Engineer: The starting design is a 71-residue minibinder against a STAS domain-containing protein from Nocardia terrae.

Target: MKALVPIMITSRSARDQLSAAAISSNQPPRCAFTGELDICNCDSFRAQLSDSLPIGGALVVDLHAVTFFSLNALQVLLEVQRLAEVRQCDLMVVGSRCVDRVLDVTGAAAEFTLLHYIPN

Starting binder: PTREELKAIYAQALRDAQEKFRPDLRPEDRQILEGEASSMLRYLAQQGVPADTIAELSQIKDAQIDEFFSQ

Predicted starting complex, target first:
């Protein structure tokens, strides 16, 4: 049975539409987090993302339920983005209100492919 | 570290955070910086820093954040 990849996520760019079409025959793995991502748990955050990151393909990092996003967690996400580039993996991030604000005010939003959360 | 060293370390860590935010952080976004600064205090408390020292660091936090938004 072939899984259909959701096409509509966040950005309206042609690149996002093309990416969805290119992977429509497979669903990327998803790694989800809840609550606060701060200095107290950043090592766990780093380890879980690094362990989930495939070679090639894509990974969705789902932060829609994150209620606090620290600079330490941002650094982890940036490190994982660099690793994803080395592994030729498309890293996609689902934000939340607090995550999106931190990305905006630090100027880091452009480093990521941002997706919107799509409720069931 | 001594109490005075810890105060200097905390103040510097908060300045470093402020610099990462400064180009785009607006008064309506104050809670982002306050959250960052408070999470640092929570971490220090978990590491065994005494409550009276935490209270002193919290006063430094309040003053430093007020100064950031007054400029």
């Amino acid at each position: 049975m072939k899984a259909l990849v959701p096409i509509m996520i966040t950005s309206r760019s042609a690149r996002d539409q093309l990416s969805a079409a290119a992977i429509s025959s497979n669903q990327p793995p998803r790694c989800a987090f809840t609550g606060e991502l701060d200095i107290c748990n950043c090592d766990s955050f780093r380890a879980q993302l690094s362990d989930s990151l495939p070679i090639g393909g894509a990974l969705v990092v789902d932060l829609h339920a994150v209620t606090f996003f620290s600079l330490n967690a941002l650094q982890v996400l940036l490190e994982v983005q660099r690793l994803a580039e080395v592994r030729q993996c498309d890293l996609m991030v689902v934000g939340s209100r607090c995550v999106d604000r931190v990305l905006d005010v630090t100027g880091a939003a452009a480093e990521f492919t941002l997706l919107h959360y799509i409720p069931n | 570290p001594t109490r005075e060293e810890l105060k200097a370390i905390y103040a510097q860590a908060l300045r470093d955070a402020q610099e990462k935010f400064r180009p785009d952080l607006r008064p309506e976004d104050r809670q982002i910086l306050e959250g960052e600064a408070s999470s640092m205090l929570r971490y220090l408390a978990q590491q065994g820093v005494p409550a009276d020292t935490i209270a002193e660091l919290s006063q430094i936090k309040d003053a430093q954040i007020d100064e950031f938004f007054s400029q």

How does it sit?

Analyst: Lys20, Phe21, Leu25 and Ile32 of the binder cover a patch formed by the target's Leu71, Arg101, Val105 and Thr106. The binder's second helix also runs along target loops carrying Ile39, Cys40, Phe68 and Ser70. Structures and outcomes are computed, not measured: each binding change reflects how a structure prediction model rates that variant's interface.

Engineer: The first trial is Ser38→Asp, at a second-helix position with no stable target contact. What happens?

Analyst: The predicted effect is positive, so this becomes the parent, the best design so far. The aspartate makes no stable contact either, but the binder's Arg22 and Glu28 gain hydrogen bonds to the target's Asp104 and Arg101, respectively. Any benefit seems indirect.

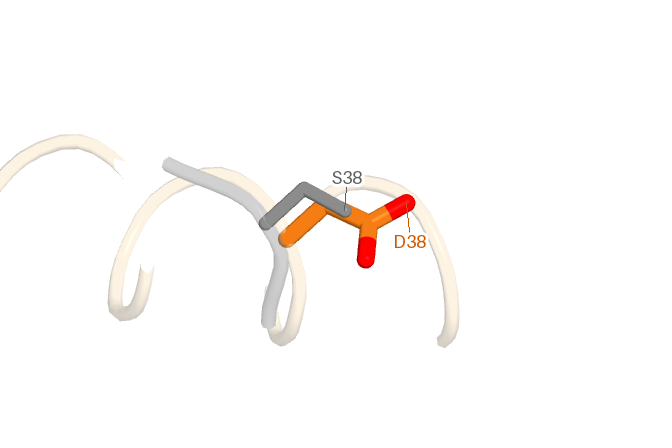
Ser38→Asp, with the old side chain gray and the new one orange; target residues, blue in close-ups, are too distant to appear. In every panel, a dashed line is a polar contact in that particular model; only those that persist from model to model count as bonds in the text.

Engineer: What about Glu28→Gln? The glutamate has that backbone hydrogen bond with the target's Arg101.

Analyst: It is a far poorer predicted binder, and the model cannot place it reliably. A backbone bond doesn't explain that, though negative charge near the arginine may matter.

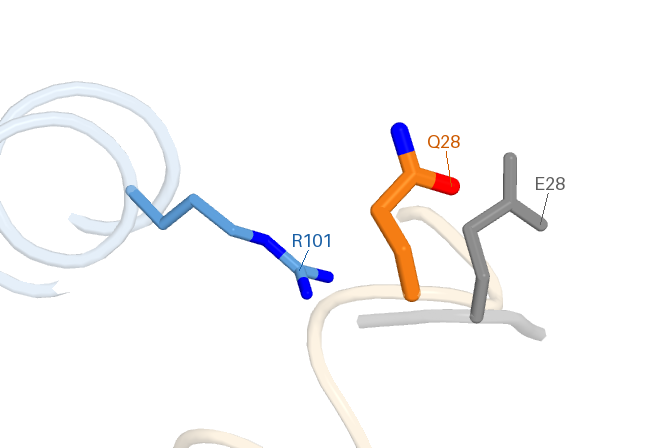
Glu28→Gln overlaid on the parent's pose, beside target Arg101.

Engineer: And Arg22→Trp? This first-helix arginine forms a salt bridge with the target's Asp104, hydrogen-bonds to the Asp104 and Val105 backbones, and touches Gly107.

Analyst: It underperforms badly in silico, with no dependable pose. Tryptophan cannot supply the salt bridge, and its bulk may fit poorly.

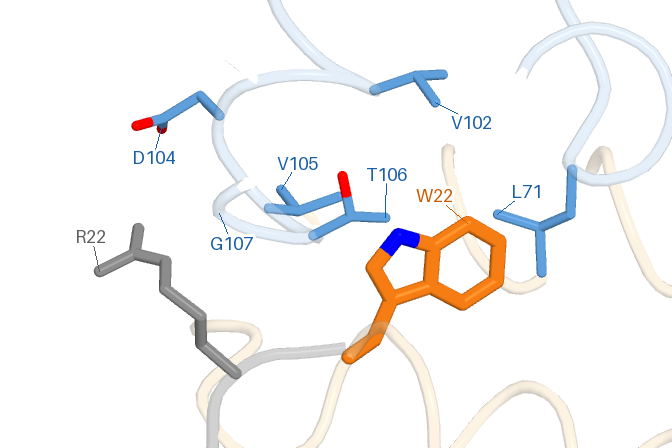
Arg22→Trp overlaid on the parent's pose, with target Leu71, Val102 and Asp104 through Gly107.

Engineer: How does Arg22→Tyr fare against those same partners?

Analyst: The predicted effect is strongly negative, and the placement is again uncertain. A hydroxyl-bearing ring apparently cannot replace arginine's flexible, charged reach toward the target's Asp104.

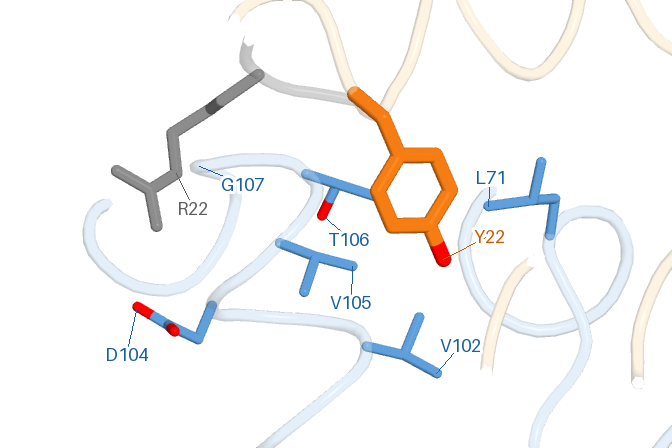
Arg22→Tyr overlaid on the parent's pose, with target Leu71, Val102 and Asp104 through Gly107.

Engineer: Next is Ile9→Glu/Gln46→Arg. Ile9, in the first helix, has no lasting target contact, while Gln46, in the second, grazes the target's Cys40.

Analyst: The pair outperforms in silico and becomes the parent. Glu9 makes no lasting contact, while Arg46 lies against Cys40. The longer side chain may cover that loop better, but neither mutation can be credited alone.

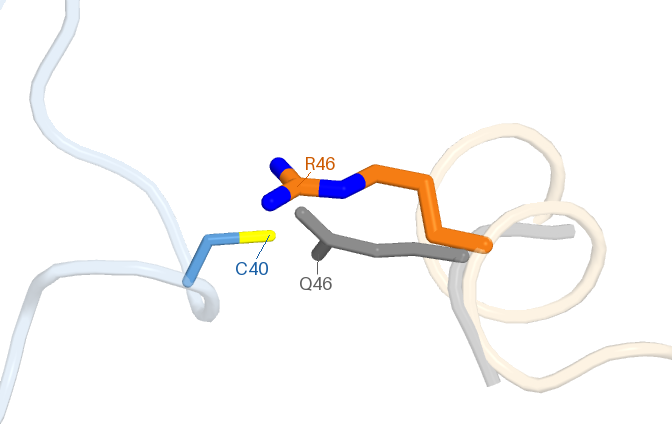
Gln46→Arg beside target Cys40.

Engineer: What does Tyr43→Lys do? The tyrosine rests on the target's Ile39 and Cys40.

Analyst: That makes a poorer predicted binder. Lysine reaches both residues, but a thin, charged chain probably covers this nonpolar spot less well than a ring.

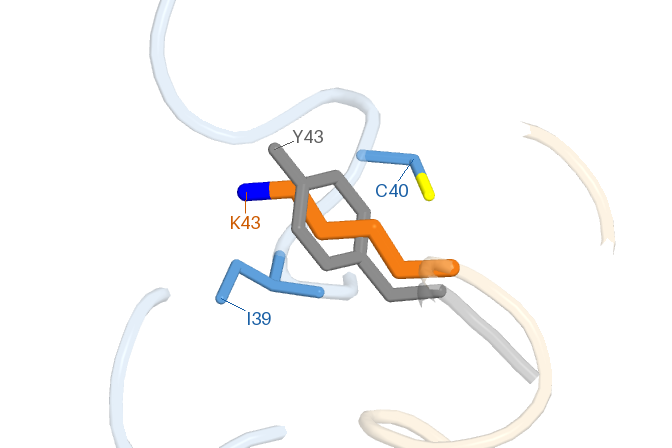
Tyr43→Lys with target Ile39 and Cys40.

Engineer: Then Glu36→Phe? The binder's glutamate contacts the target's Ser70 and Leu71 and hydrogen-bonds to the Leu71 backbone.

Analyst: The predicted effect is sharply negative. Phenylalanine touches both and adds the target's Asn72, but loses the hydrogen bond. Extra contact seemingly cannot compensate for leaving that backbone without its partner.

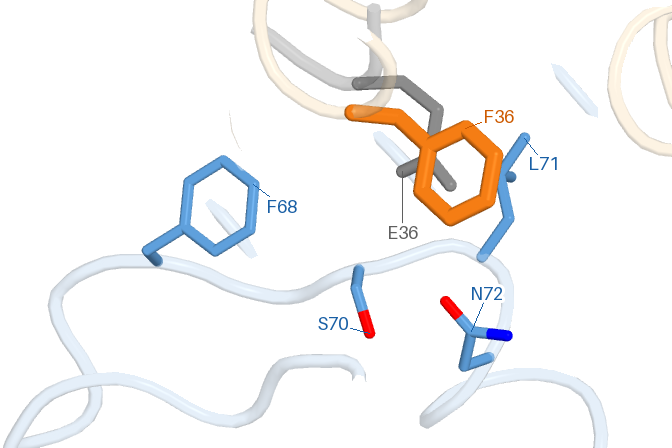
Glu36→Phe with target Phe68, Ser70, Leu71 and Asn72.

Engineer: What about Arg22→Lys? The arginine still bonds to the target's Asp104 and Val105, and touches Thr106 and Gly107.

Analyst: It underperforms by a wide margin in silico. Lysine keeps both backbone hydrogen bonds and leans on Val105, but loses the salt bridge and the Thr106 and Gly107 contacts. Together with the aromatic variants, this suggests the pose needs arginine's length and broad guanidinium group, beyond charge alone.

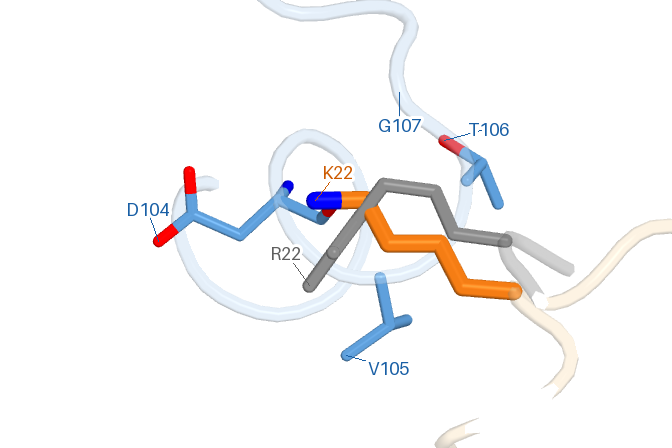
Arg22→Lys with target Asp104, Val105, Thr106 and Gly107.

Engineer: And Glu36→Leu, replacing the binder's contact with target Ser70 and Leu71?

Analyst: A much poorer predicted binder results, with no trustworthy placement. Like phenylalanine, leucine has no side-chain atom that can accept a hydrogen bond, which is the likely problem.

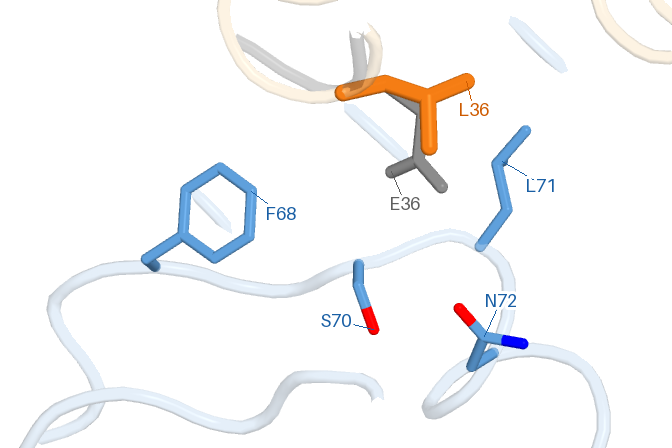
Glu36→Leu overlaid on the parent's pose, with target Phe68, Ser70, Leu71 and Asn72.

Engineer: Now Phe21→Tyr/Leu25→Trp. Phe21 sits on the target's Leu71 and Val105, and Leu25, in the loop after the first helix, also meets Val105.

Analyst: The pair underperforms severely in silico, and the model settles on no convincing pose. Added bulk or polarity may disrupt this nonpolar patch, but either mutation could be responsible.

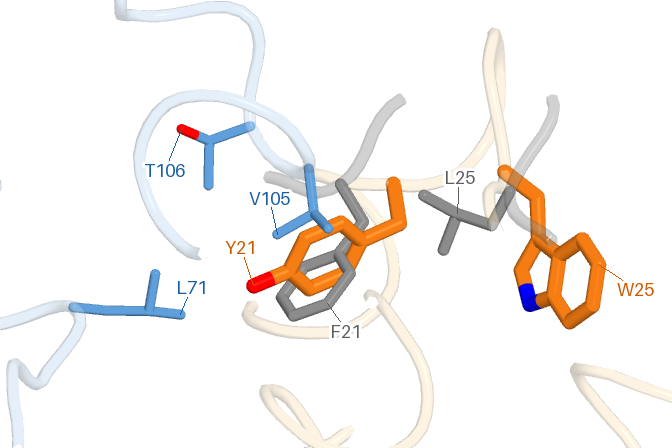
Phe21→Tyr/Leu25→Trp overlaid on the parent's pose, with target Leu71, Val105 and Thr106.

Engineer: What of Asp29→Gly/Glu36→Val? Asp29 pairs with the target's Arg101, touches Val105 and lies near the like-charged Asp104. Glu36 bonds to the Leu71 backbone.

Analyst: The predicted effect is heavily negative, leaving the binder's position unresolved. Both polar anchors are removed, and glycine may loosen the second helix. Their shares cannot be separated.

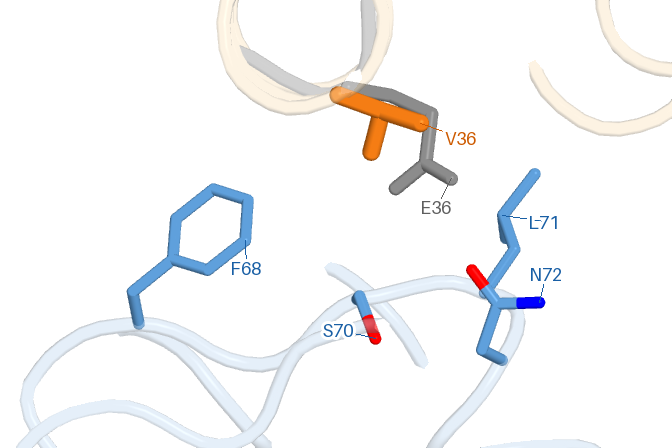
Glu36→Val overlaid on the parent's pose, with target Phe68, Ser70, Leu71 and Asn72.

Engineer: How about Lys20→His, where the first helix leans on the target's Leu71?

Analyst: This is a poorer predicted binder. Histidine still touches Leu71, so the contacts offer no clear explanation.

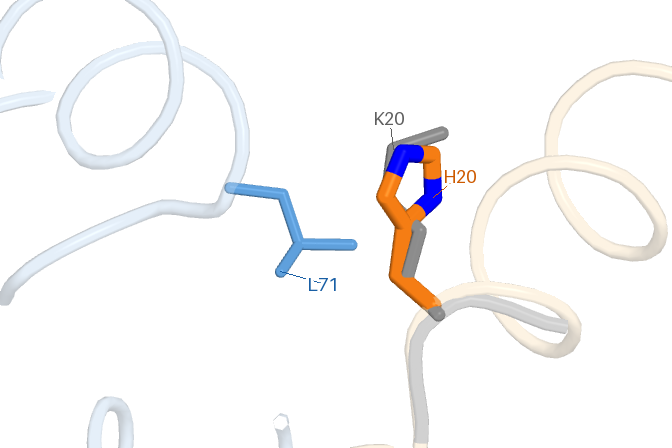
Lys20→His beside target Leu71.

Engineer: And Glu36→Ser, at the binder position facing target Ser70 and Leu71?

Analyst: It underperforms in silico, though less than the nonpolar replacements. Serine keeps the hydrogen bond to the Leu71 backbone but misses Ser70, and the binder's Leu25 leaves the target's Val105. The bond probably matters most here, with glutamate's length or charge adding something further.

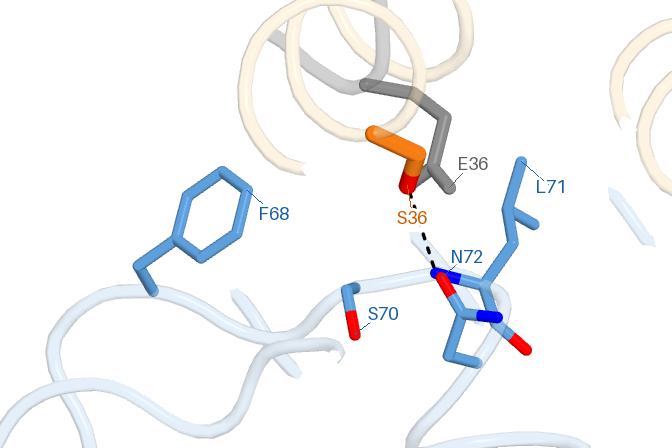
Glu36→Ser with target Phe68, Ser70, Leu71 and Asn72.

Engineer: What happens with Ile32→Tyr? This second-helix isoleucine nestles against the target's Arg101, Val102 and Val105.

Analyst: It is a better predicted binder and becomes the parent. Tyrosine contacts the target's Phe68 and Val102 and hydrogen-bonds to the Phe69 and Leu71 backbones. The pose shifts: the binder's Phe21 leaves Leu71 for Arg101, Asp24 gains a salt bridge and a backbone hydrogen bond with Arg101, and Arg22 releases Asp104. A ring with a polar tip plausibly suits nonpolar side chains bordered by exposed backbone, though the rearrangement may contribute too.

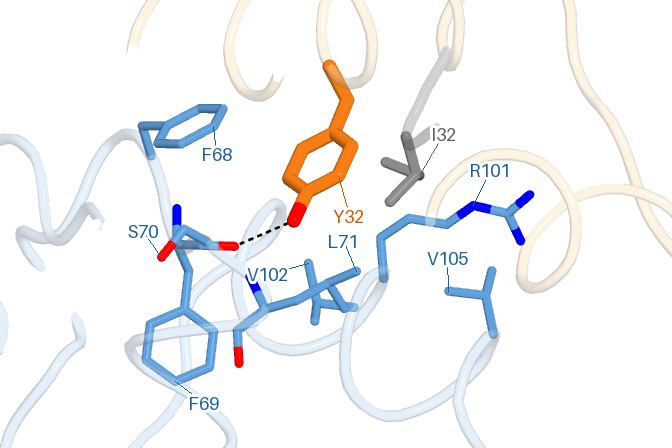
Ile32→Tyr with target Phe68 through Leu71, Arg101, Val102 and Val105.

Engineer: Next is Arg42→Ile. The arginine, paired with the target's Glu36 at the start, now forms a salt bridge with the target's Asp38.

Analyst: The predicted effect is strongly negative. Isoleucine touches the target's Cys40 instead, which probably cannot make up for losing a charge pair on this acidic loop.

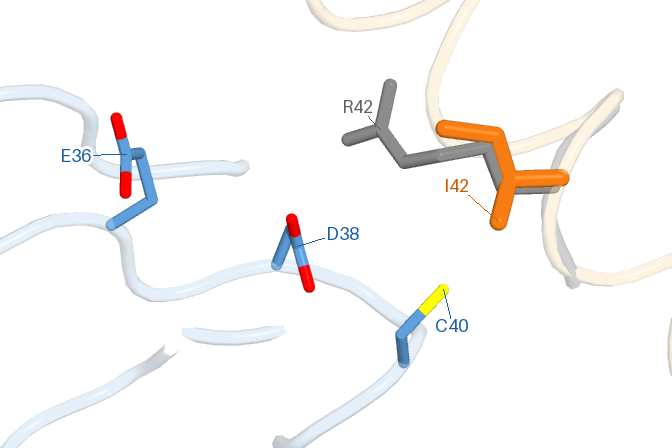
Arg42→Ile with target Glu36, Asp38 and Cys40.

Engineer: And Arg46→Glu? The arginine lies on the target's Cys40 and hydrogen-bonds to its backbone.

Analyst: Predicted binding is essentially unchanged, and the parent stays. Glutamate only brushes Cys40, so the arginine's contacts appear dispensable in this pose.

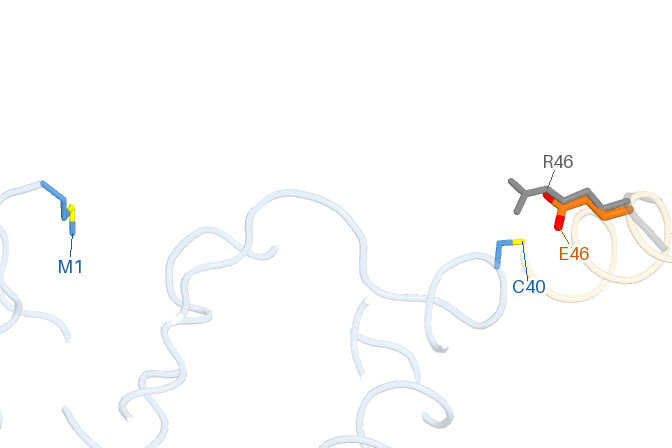
Arg46→Glu with target Met1 and Cys40.

Engineer: Which design comes out best overall?

Analyst: The one carrying Ile9→Glu/Ile32→Tyr/Ser38→Asp/Gln46→Arg. It is a far better predicted binder than the start, with a confidently modelled interface.

Final binder: PTREELKAEYAQALRDAQEKFRPDLRPEDRQYLEGEADSMLRYLARQGVPADTIAELSQIKDAQIDEFFSQ

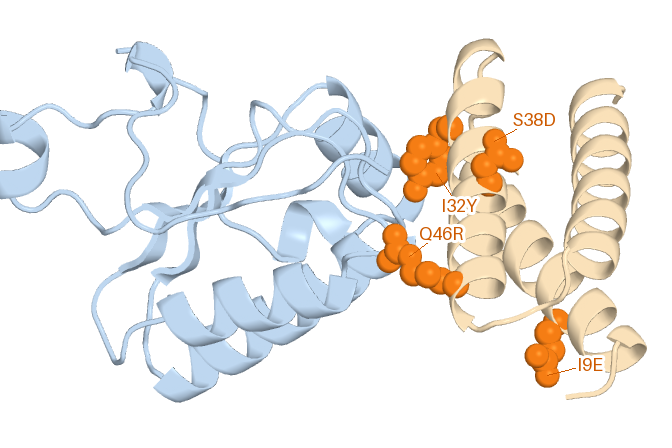
The final complex, with the target pale blue, the binder pale orange and the side chains changed from the start as orange spheres.

Engineer: So what does this target want from a binder?

Analyst: The predictions favor hydrogen-bond partners for the target's backbone at Phe69 and Leu71, supplied by the binder's Tyr32 and Glu36. They favor arginine at binder position 42, facing the target's Asp38, and an aromatic ring at 43, over Ile39. In the final model, the target's Arg101 is held by the binder's Asp24 and Asp29, with Phe21 covering Arg101 and Val105.

Before the pose shifts, the predictions also favor keeping the binder's Lys20, Glu28 and Arg22, although Arg22's bonds to Asp104 are absent afterward. Binder position 46 looks tolerant. The changes to avoid are nonpolar side chains at binder position 36, loss of the charge at 42, lysine at 43, and enlarging 21 and 25 together.